Student: The nanobody covers a patch of strands and neighboring loops on a DUF7352 domain-containing protein from Alcanivoracaceae.

The target: MKTIHKHRLQTGSEVQKLKLSAEGVVREVTYSQQERLLYVWVEVPAGSLLESNQVERSFRVFMTGDGIPDHAVFAGTAIDMMRPEAYHIFELTE

The starting nanobody, numbered sequentially rather than by an antibody scheme: QVQLVESGGGLVQAGGSLRLSCAASGSTSSFAYIGWYRQAPGKQRELVAAIENNGVPVYADSVKGRFTISRGNAKNTVYLQMNSLSVEDTAVYYCAAQDPFGGSADYGSNDVDYWGQGTQVTVSS

Folding the sequences together gives this model.
Amino acid sequence: MKTIHKHRLQTGSEVQKLKLSAEGVVREVTYSQQERLLYVWVEVPAGSLLESNQVERSFRVFMTGDGIPDHAVFAGTAIDMMRPEAYHIFELTE
Amino acid sequence: QVQLVESGGGLVQAGGSLRLSCAASGSTSSFAYIGWYRQAPGKQRELVAAIENNGVPVYADSVKGRFTISRGNAKNTVYLQMNSLSVEDTAVYYCAAQDPFGGSADYGSNDVDYWGQGTQVTVSS
């Protein structure tokens, strides 16, 4: 059995760590206009709410045209229509 | 506006039992999950038990076999039955829920969107 968990990321360019299932798969990213942050929607196995079933996984937000490490894995793109801005989320696997 | 209201806390002797209740109001939809966190003095808030929308409960290892989470007949109510209590269970217990869509800006623990005000559980030896 599996489900979807919601996680938050800030729009800044720093490395950000999320506690999620090692088996979790990012399925979508969205931008929240009200909160000015990003949501990451992760498909995870049952029991993934327990901290003992979670690992730290690292993400970065890149702007269009930024250099991105070759080993980073694309997670998704979300757009702030108000400014406008495009945010490209990658997972850092190293 | 979603509000979570806890009840059932109090003082109990070691080996005893308590039942916590959480009632959610102001919501017209199910939560992605609803459950209980606790925070002992000087410690970080930790997950105790939760039920996800699929109905499957999860428990912290420290409470497995002693605590049982359940839903009431109305899906907006959850209970935590706490048996075989010990001094290490002394904490403020918080009802917590995640909104399936957007959420509040209630900061503190990862991914929780709504927190109750907390109910004190004190276990005396």

Tutor: The structures and outcomes alike are predicted computationally, not measured by experiment. Every mutation is in the binder, and each trial is compared with the running best.

Student: The first trial puts glutamate in place of both Gln98 and Asp113, in CDR3. Gln98 hydrogen-bonds to target Lys6's backbone, and Asp113 forms salt bridges with target Lys6 and Arg8.

Tutor: The calculation disfavors the pair and finds no reliable binding pose. Either mutation could be responsible.

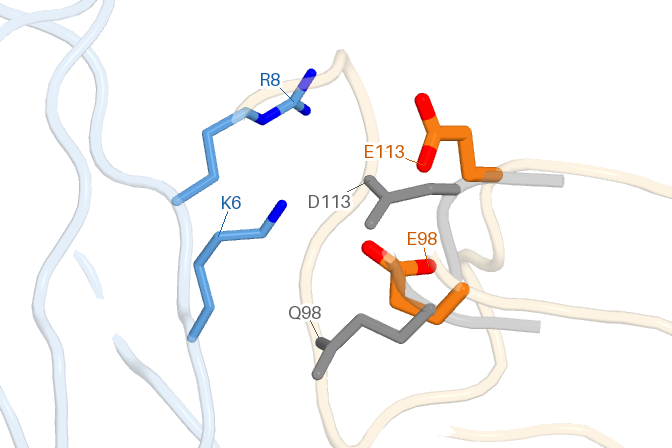
Glutamates at 98 and 113 near target Lys6 and Arg8, with old side chains gray, new ones orange and target residues blue. The close-ups each come from a single predicted structure, whose polar contacts are dashed; only those that persist from model to model count as bonds in the text.

Student: What about alanine in place of Val58, which rests on target Gly47 and Leu50, with serine in place of Asp111, which hydrogen-bonds to target His7?

Tutor: This is expected to enhance affinity greatly and becomes the running best. Ala58 keeps both contacts, Ser111 only grazes the target, and binder Glu52 gains a hydrogen bond to target Gly47's backbone. Perhaps a small, neutral residue fits better beside the target strand, though the mutations arrive together.

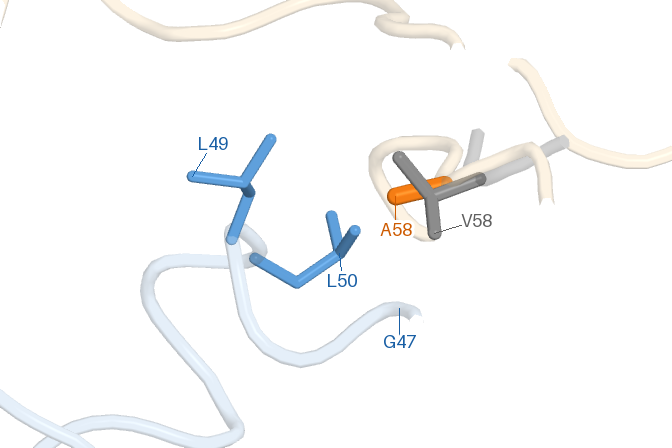
Alanine in place of Val58, beside target Gly47, Leu49 and Leu50.

Student: Next come aspartate in place of Ser111 and tyrosine in place of Asn110, which hydrogen-bonds to target His7 and the Arg8 backbone and touches Leu18.

Tutor: The modelled interface deteriorates sharply, leaving no dependable pose. Tyrosine may be too bulky for asparagine's bonding pattern, and the returning aspartate may contribute.

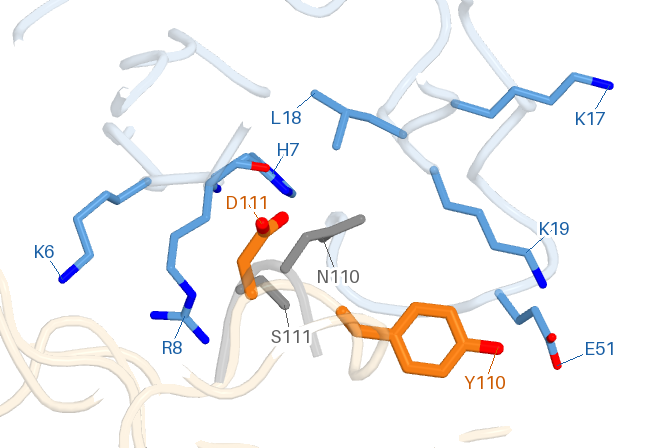
Tyr110 and Asp111, overlaid on the earlier pose near target His7, Arg8 and Leu18.

Student: And glycine in place of Glu52? That CDR2 glutamate hydrogen-bonds to target His5 and the Gly47 backbone.

Tutor: It is predicted to destabilize the complex severely. No convincing pose remains, probably because glycine removes a polar anchor and loosens the loop.

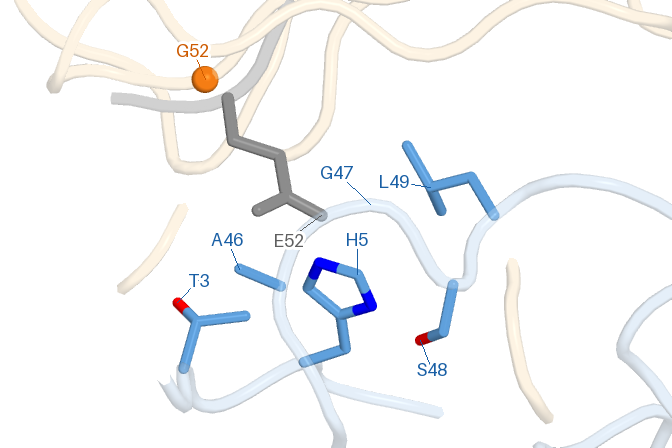
Glycine in place of Glu52, overlaid on the earlier pose near target His5 and Gly47.

Student: How about phenylalanine in place of Tyr33, which lies in CDR1 against target His5 and Leu49?

Tutor: That is computed to be unfavorable. The ring keeps target Leu49 but loses His5, suggesting the hydroxyl helps it reach the histidine.

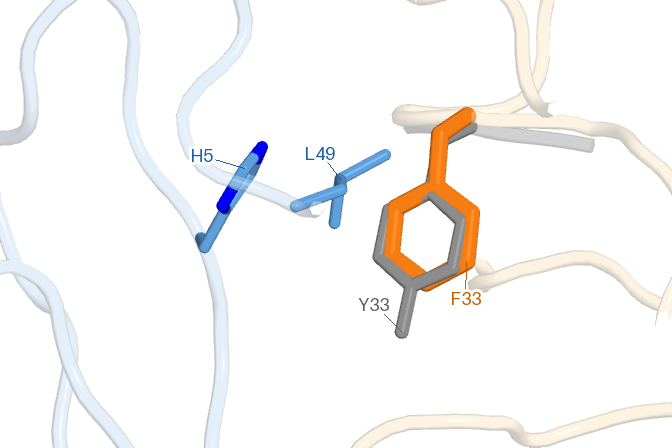
Phenylalanine in place of Tyr33, beside target His5 and Leu49.

Student: Now alanine in place of Asn53 and serine in place of Tyr107. Neither original residue touches the target consistently.

Tutor: The calculation favors them, and both join the running best. The replacements make no lasting contact either, so contacts don't explain the gain.

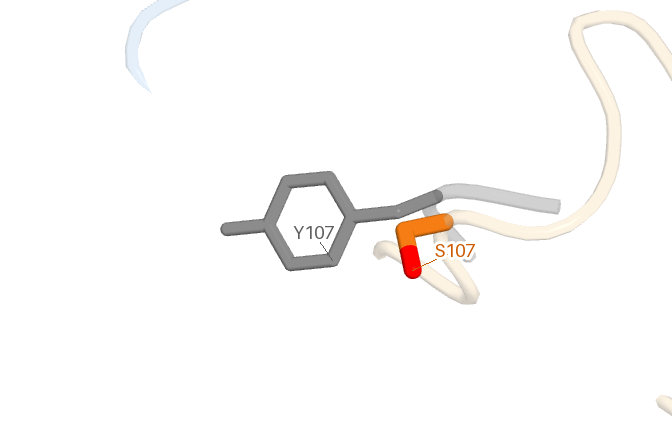
Serine in place of Tyr107, with no target residue close enough to draw.

Student: What of tyrosine in place of Asn54, which touches target Met1, and glutamine in place of Asp99, whose backbone bonds to target Lys6?

Tutor: They are expected to reduce affinity greatly. Yet Tyr54 adds contacts with target Thr3 and Ala46, and Gln99 keeps the backbone bond. Losing negative charge near the lysine might matter, but the contacts leave the cause unclear.

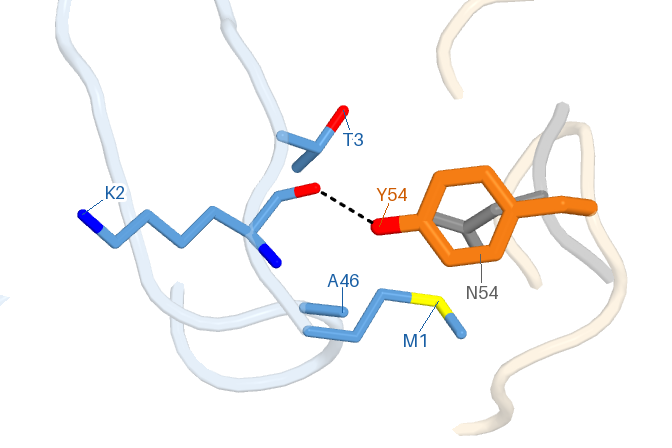
Tyrosine in place of Asn54, near target Met1, Thr3 and Ala46.

Student: And valine in place of Ala50, which just brushes target Leu49?

Tutor: Predicted affinity is essentially unchanged, so alanine stays. Valine does press against that leucine, apparently without net benefit.

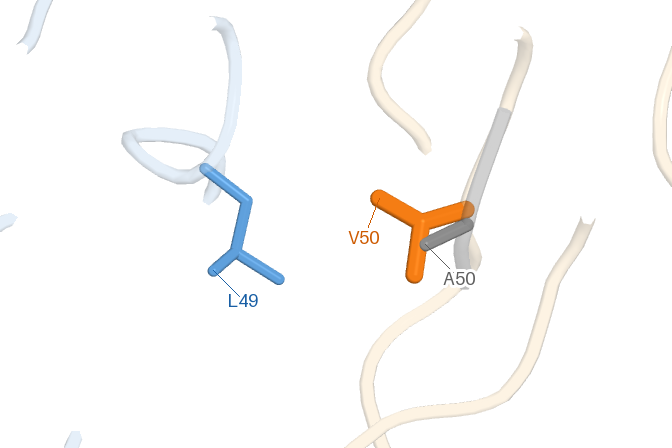
Valine in place of Ala50, beside target Leu49.

Student: Next, tryptophan in place of Phe101, which skims target Lys6, Tyr39 and Trp41, and arginine in place of Ala105, whose backbone bonds to target Glu35.

Tutor: The modelled interface deteriorates. Tryptophan adds no contact, while arginine touches target Glu35 without the backbone bond or a salt bridge. Loop geometry may outweigh charge pairing here.

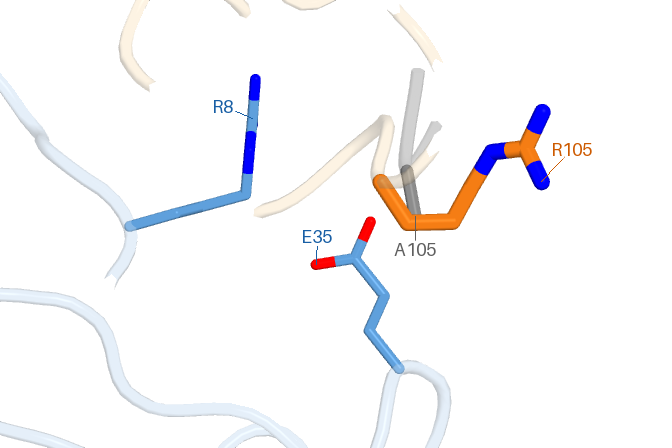
Arginine in place of Ala105, near target Arg8 and Glu35.

Student: What about histidine in place of Glu52, the partner of target His5, plus phenylalanine in place of Tyr59, which grazes target Leu50?

Tutor: This is strongly disfavored by the calculation, and the pose becomes uncertain. Given the glycine result, losing the carboxylate is the likelier cause.

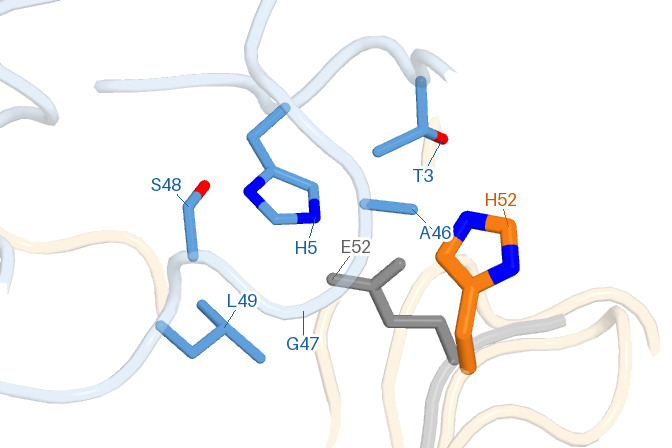
Histidine in place of Glu52, overlaid on the earlier pose near target His5 and Gly47.

Student: And glutamate in place of Asp113 alone, at the salt bridges to target Lys6 and Arg8?

Tutor: It is computed to be highly unfavorable, with no trustworthy pose. The charge is identical, so the extra methylene probably misplaces the carboxylate.

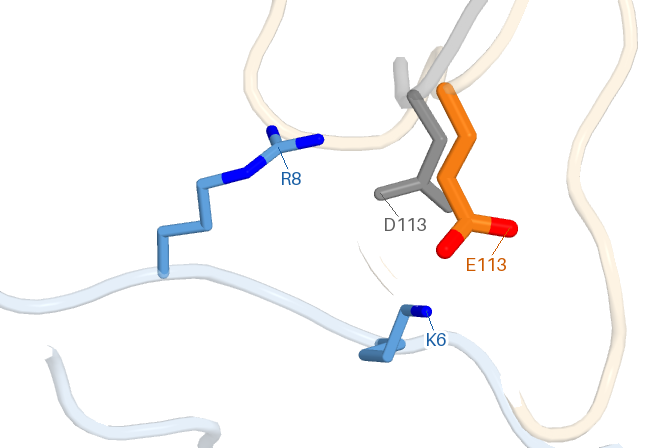
Glutamate in place of Asp113, near target Lys6 and Arg8.

Student: Then leucine in place of Tyr33, against target His5 and Leu49, and tyrosine in place of the lightly touching Phe101?

Tutor: The modelled interface deteriorates greatly. Tyr101 remains peripheral, Leu33 loses target His5, and binder Asn110 loses its bond to target His7. As with phenylalanine at 33, shorter reach may contribute.

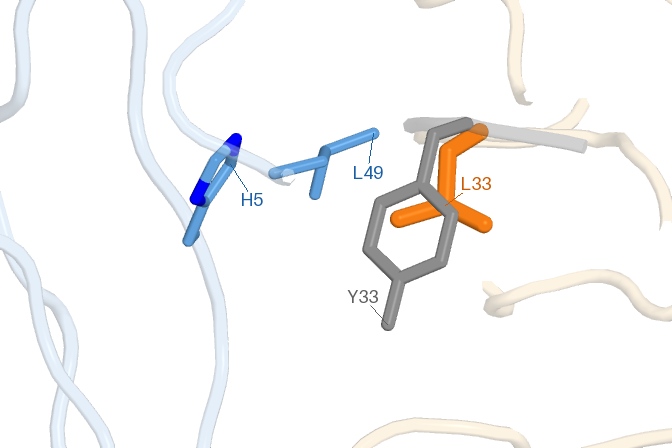
Leucine in place of Tyr33, beside target His5 and Leu49.

Student: Consider isoleucine in place of Gly103, which brushes target Arg8, Glu35 and Tyr39, and leucine in place of Ser111, which brushes target Lys6 and His7.

Tutor: Together they are predicted to destabilize the complex greatly. No reliable pose emerges, perhaps because one or both positions lack room for a bulky hydrophobic group.

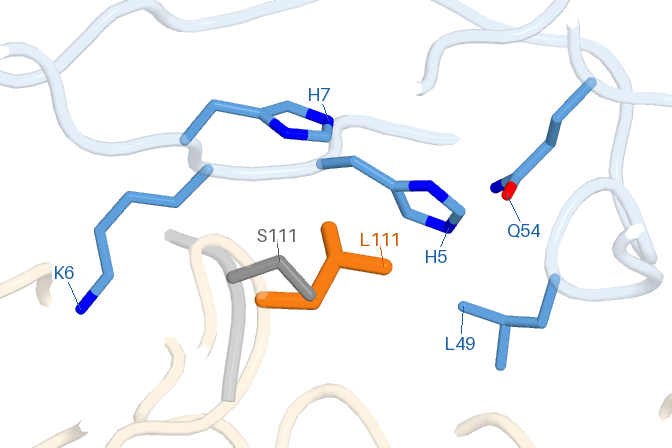
Leucine in place of Ser111, near target His5, Lys6 and His7.

Student: What about glutamate in place of Gln98, on target Lys6, with phenylalanine in place of Ala105, on target Glu35?

Tutor: That is expected to reduce affinity. Glu98 gains a salt bridge to target Lys6 and a hydrogen bond to His5, but binder residues 102, 105 and 110 lose hydrogen bonds. Those losses along CDR3 plausibly outweigh the gains.

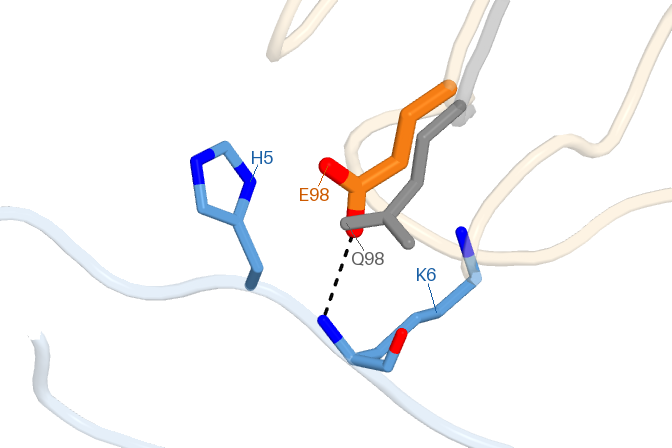
Glutamate in place of Gln98, beside target His5 and Lys6.

Student: And serine in place of Gly103, at the edge of contact, with tyrosine in place of the salt-bridging Asp113?

Tutor: The calculation strongly disfavors them and settles on no clear pose. Tyrosine cannot supply the charge that target Lys6 and Arg8 seem to need, though serine may also interfere.

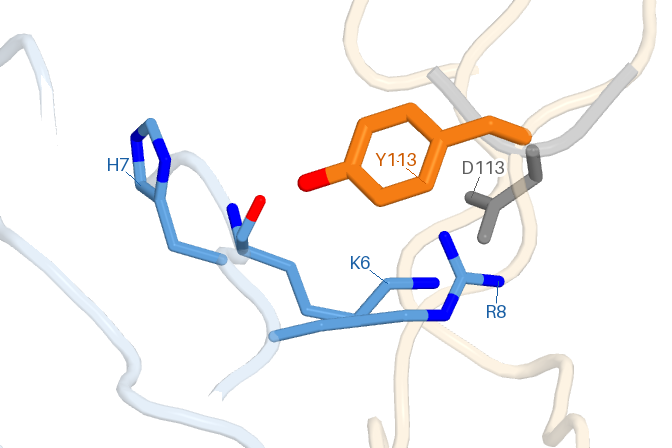
Tyrosine in place of Asp113, overlaid on the earlier pose near target Lys6 and Arg8.

Student: What about valine in place of Ala58, which sits on target Gly47 and Leu50?

Tutor: It is predicted to stabilize the complex and is kept. Valine also reaches target Leu49, and this hydrophobic contact may outweigh binder Glu52's lost bond to target Gly47. That suggests Ser111 drove the earlier paired gain.

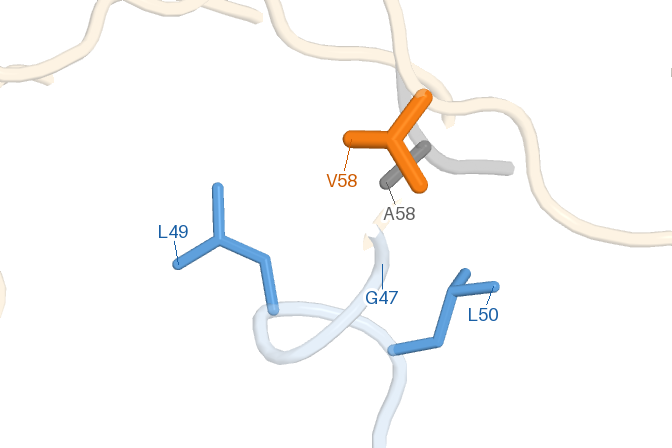
Valine in place of Ala58, beside target Gly47, Leu49 and Leu50.

Student: Which design ranks best overall?

Tutor: That one, with Ala53, Ser107 and Ser111 as its differences from the start. Its predicted affinity is far better than the starting design's: QVQLVESGGGLVQAGGSLRLSCAASGSTSSFAYIGWYRQAPGKQRELVAAIEANGVPVYADSVKGRFTISRGNAKNTVYLQMNSLSVEDTAVYYCAAQDPFGGSADSGSNSVDYWGQGTQVTVSS

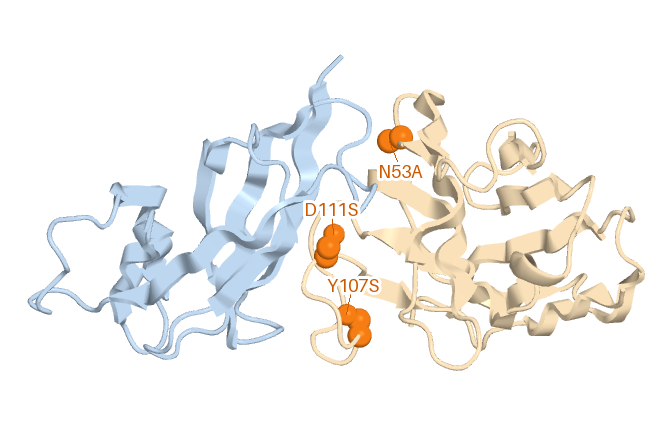
The final complex, with the target pale blue, the binder pale orange and side chains that differ from the start as orange spheres.

Student: So what does this target want from a binder?

Tutor: The predictions favor a short acidic Asp113 for target Lys6 and Arg8, Glu52 for target His5, and Tyr33 spanning target His5 and Leu49. Hydrophobic Leu47 and Val58 cover target Leu49 and Leu50, while Gln98, Asn110 and the CDR3 backbone hydrogen-bond along the target strand from Lys6 to Arg8. Small residues appear preferable at binder positions 103, 105 and 111, with neutral serine at the last. The predictions argue against lengthening Asp113, replacing Glu52, trimming Tyr33, or adding contacts at the cost of CDR3's hydrogen bonds.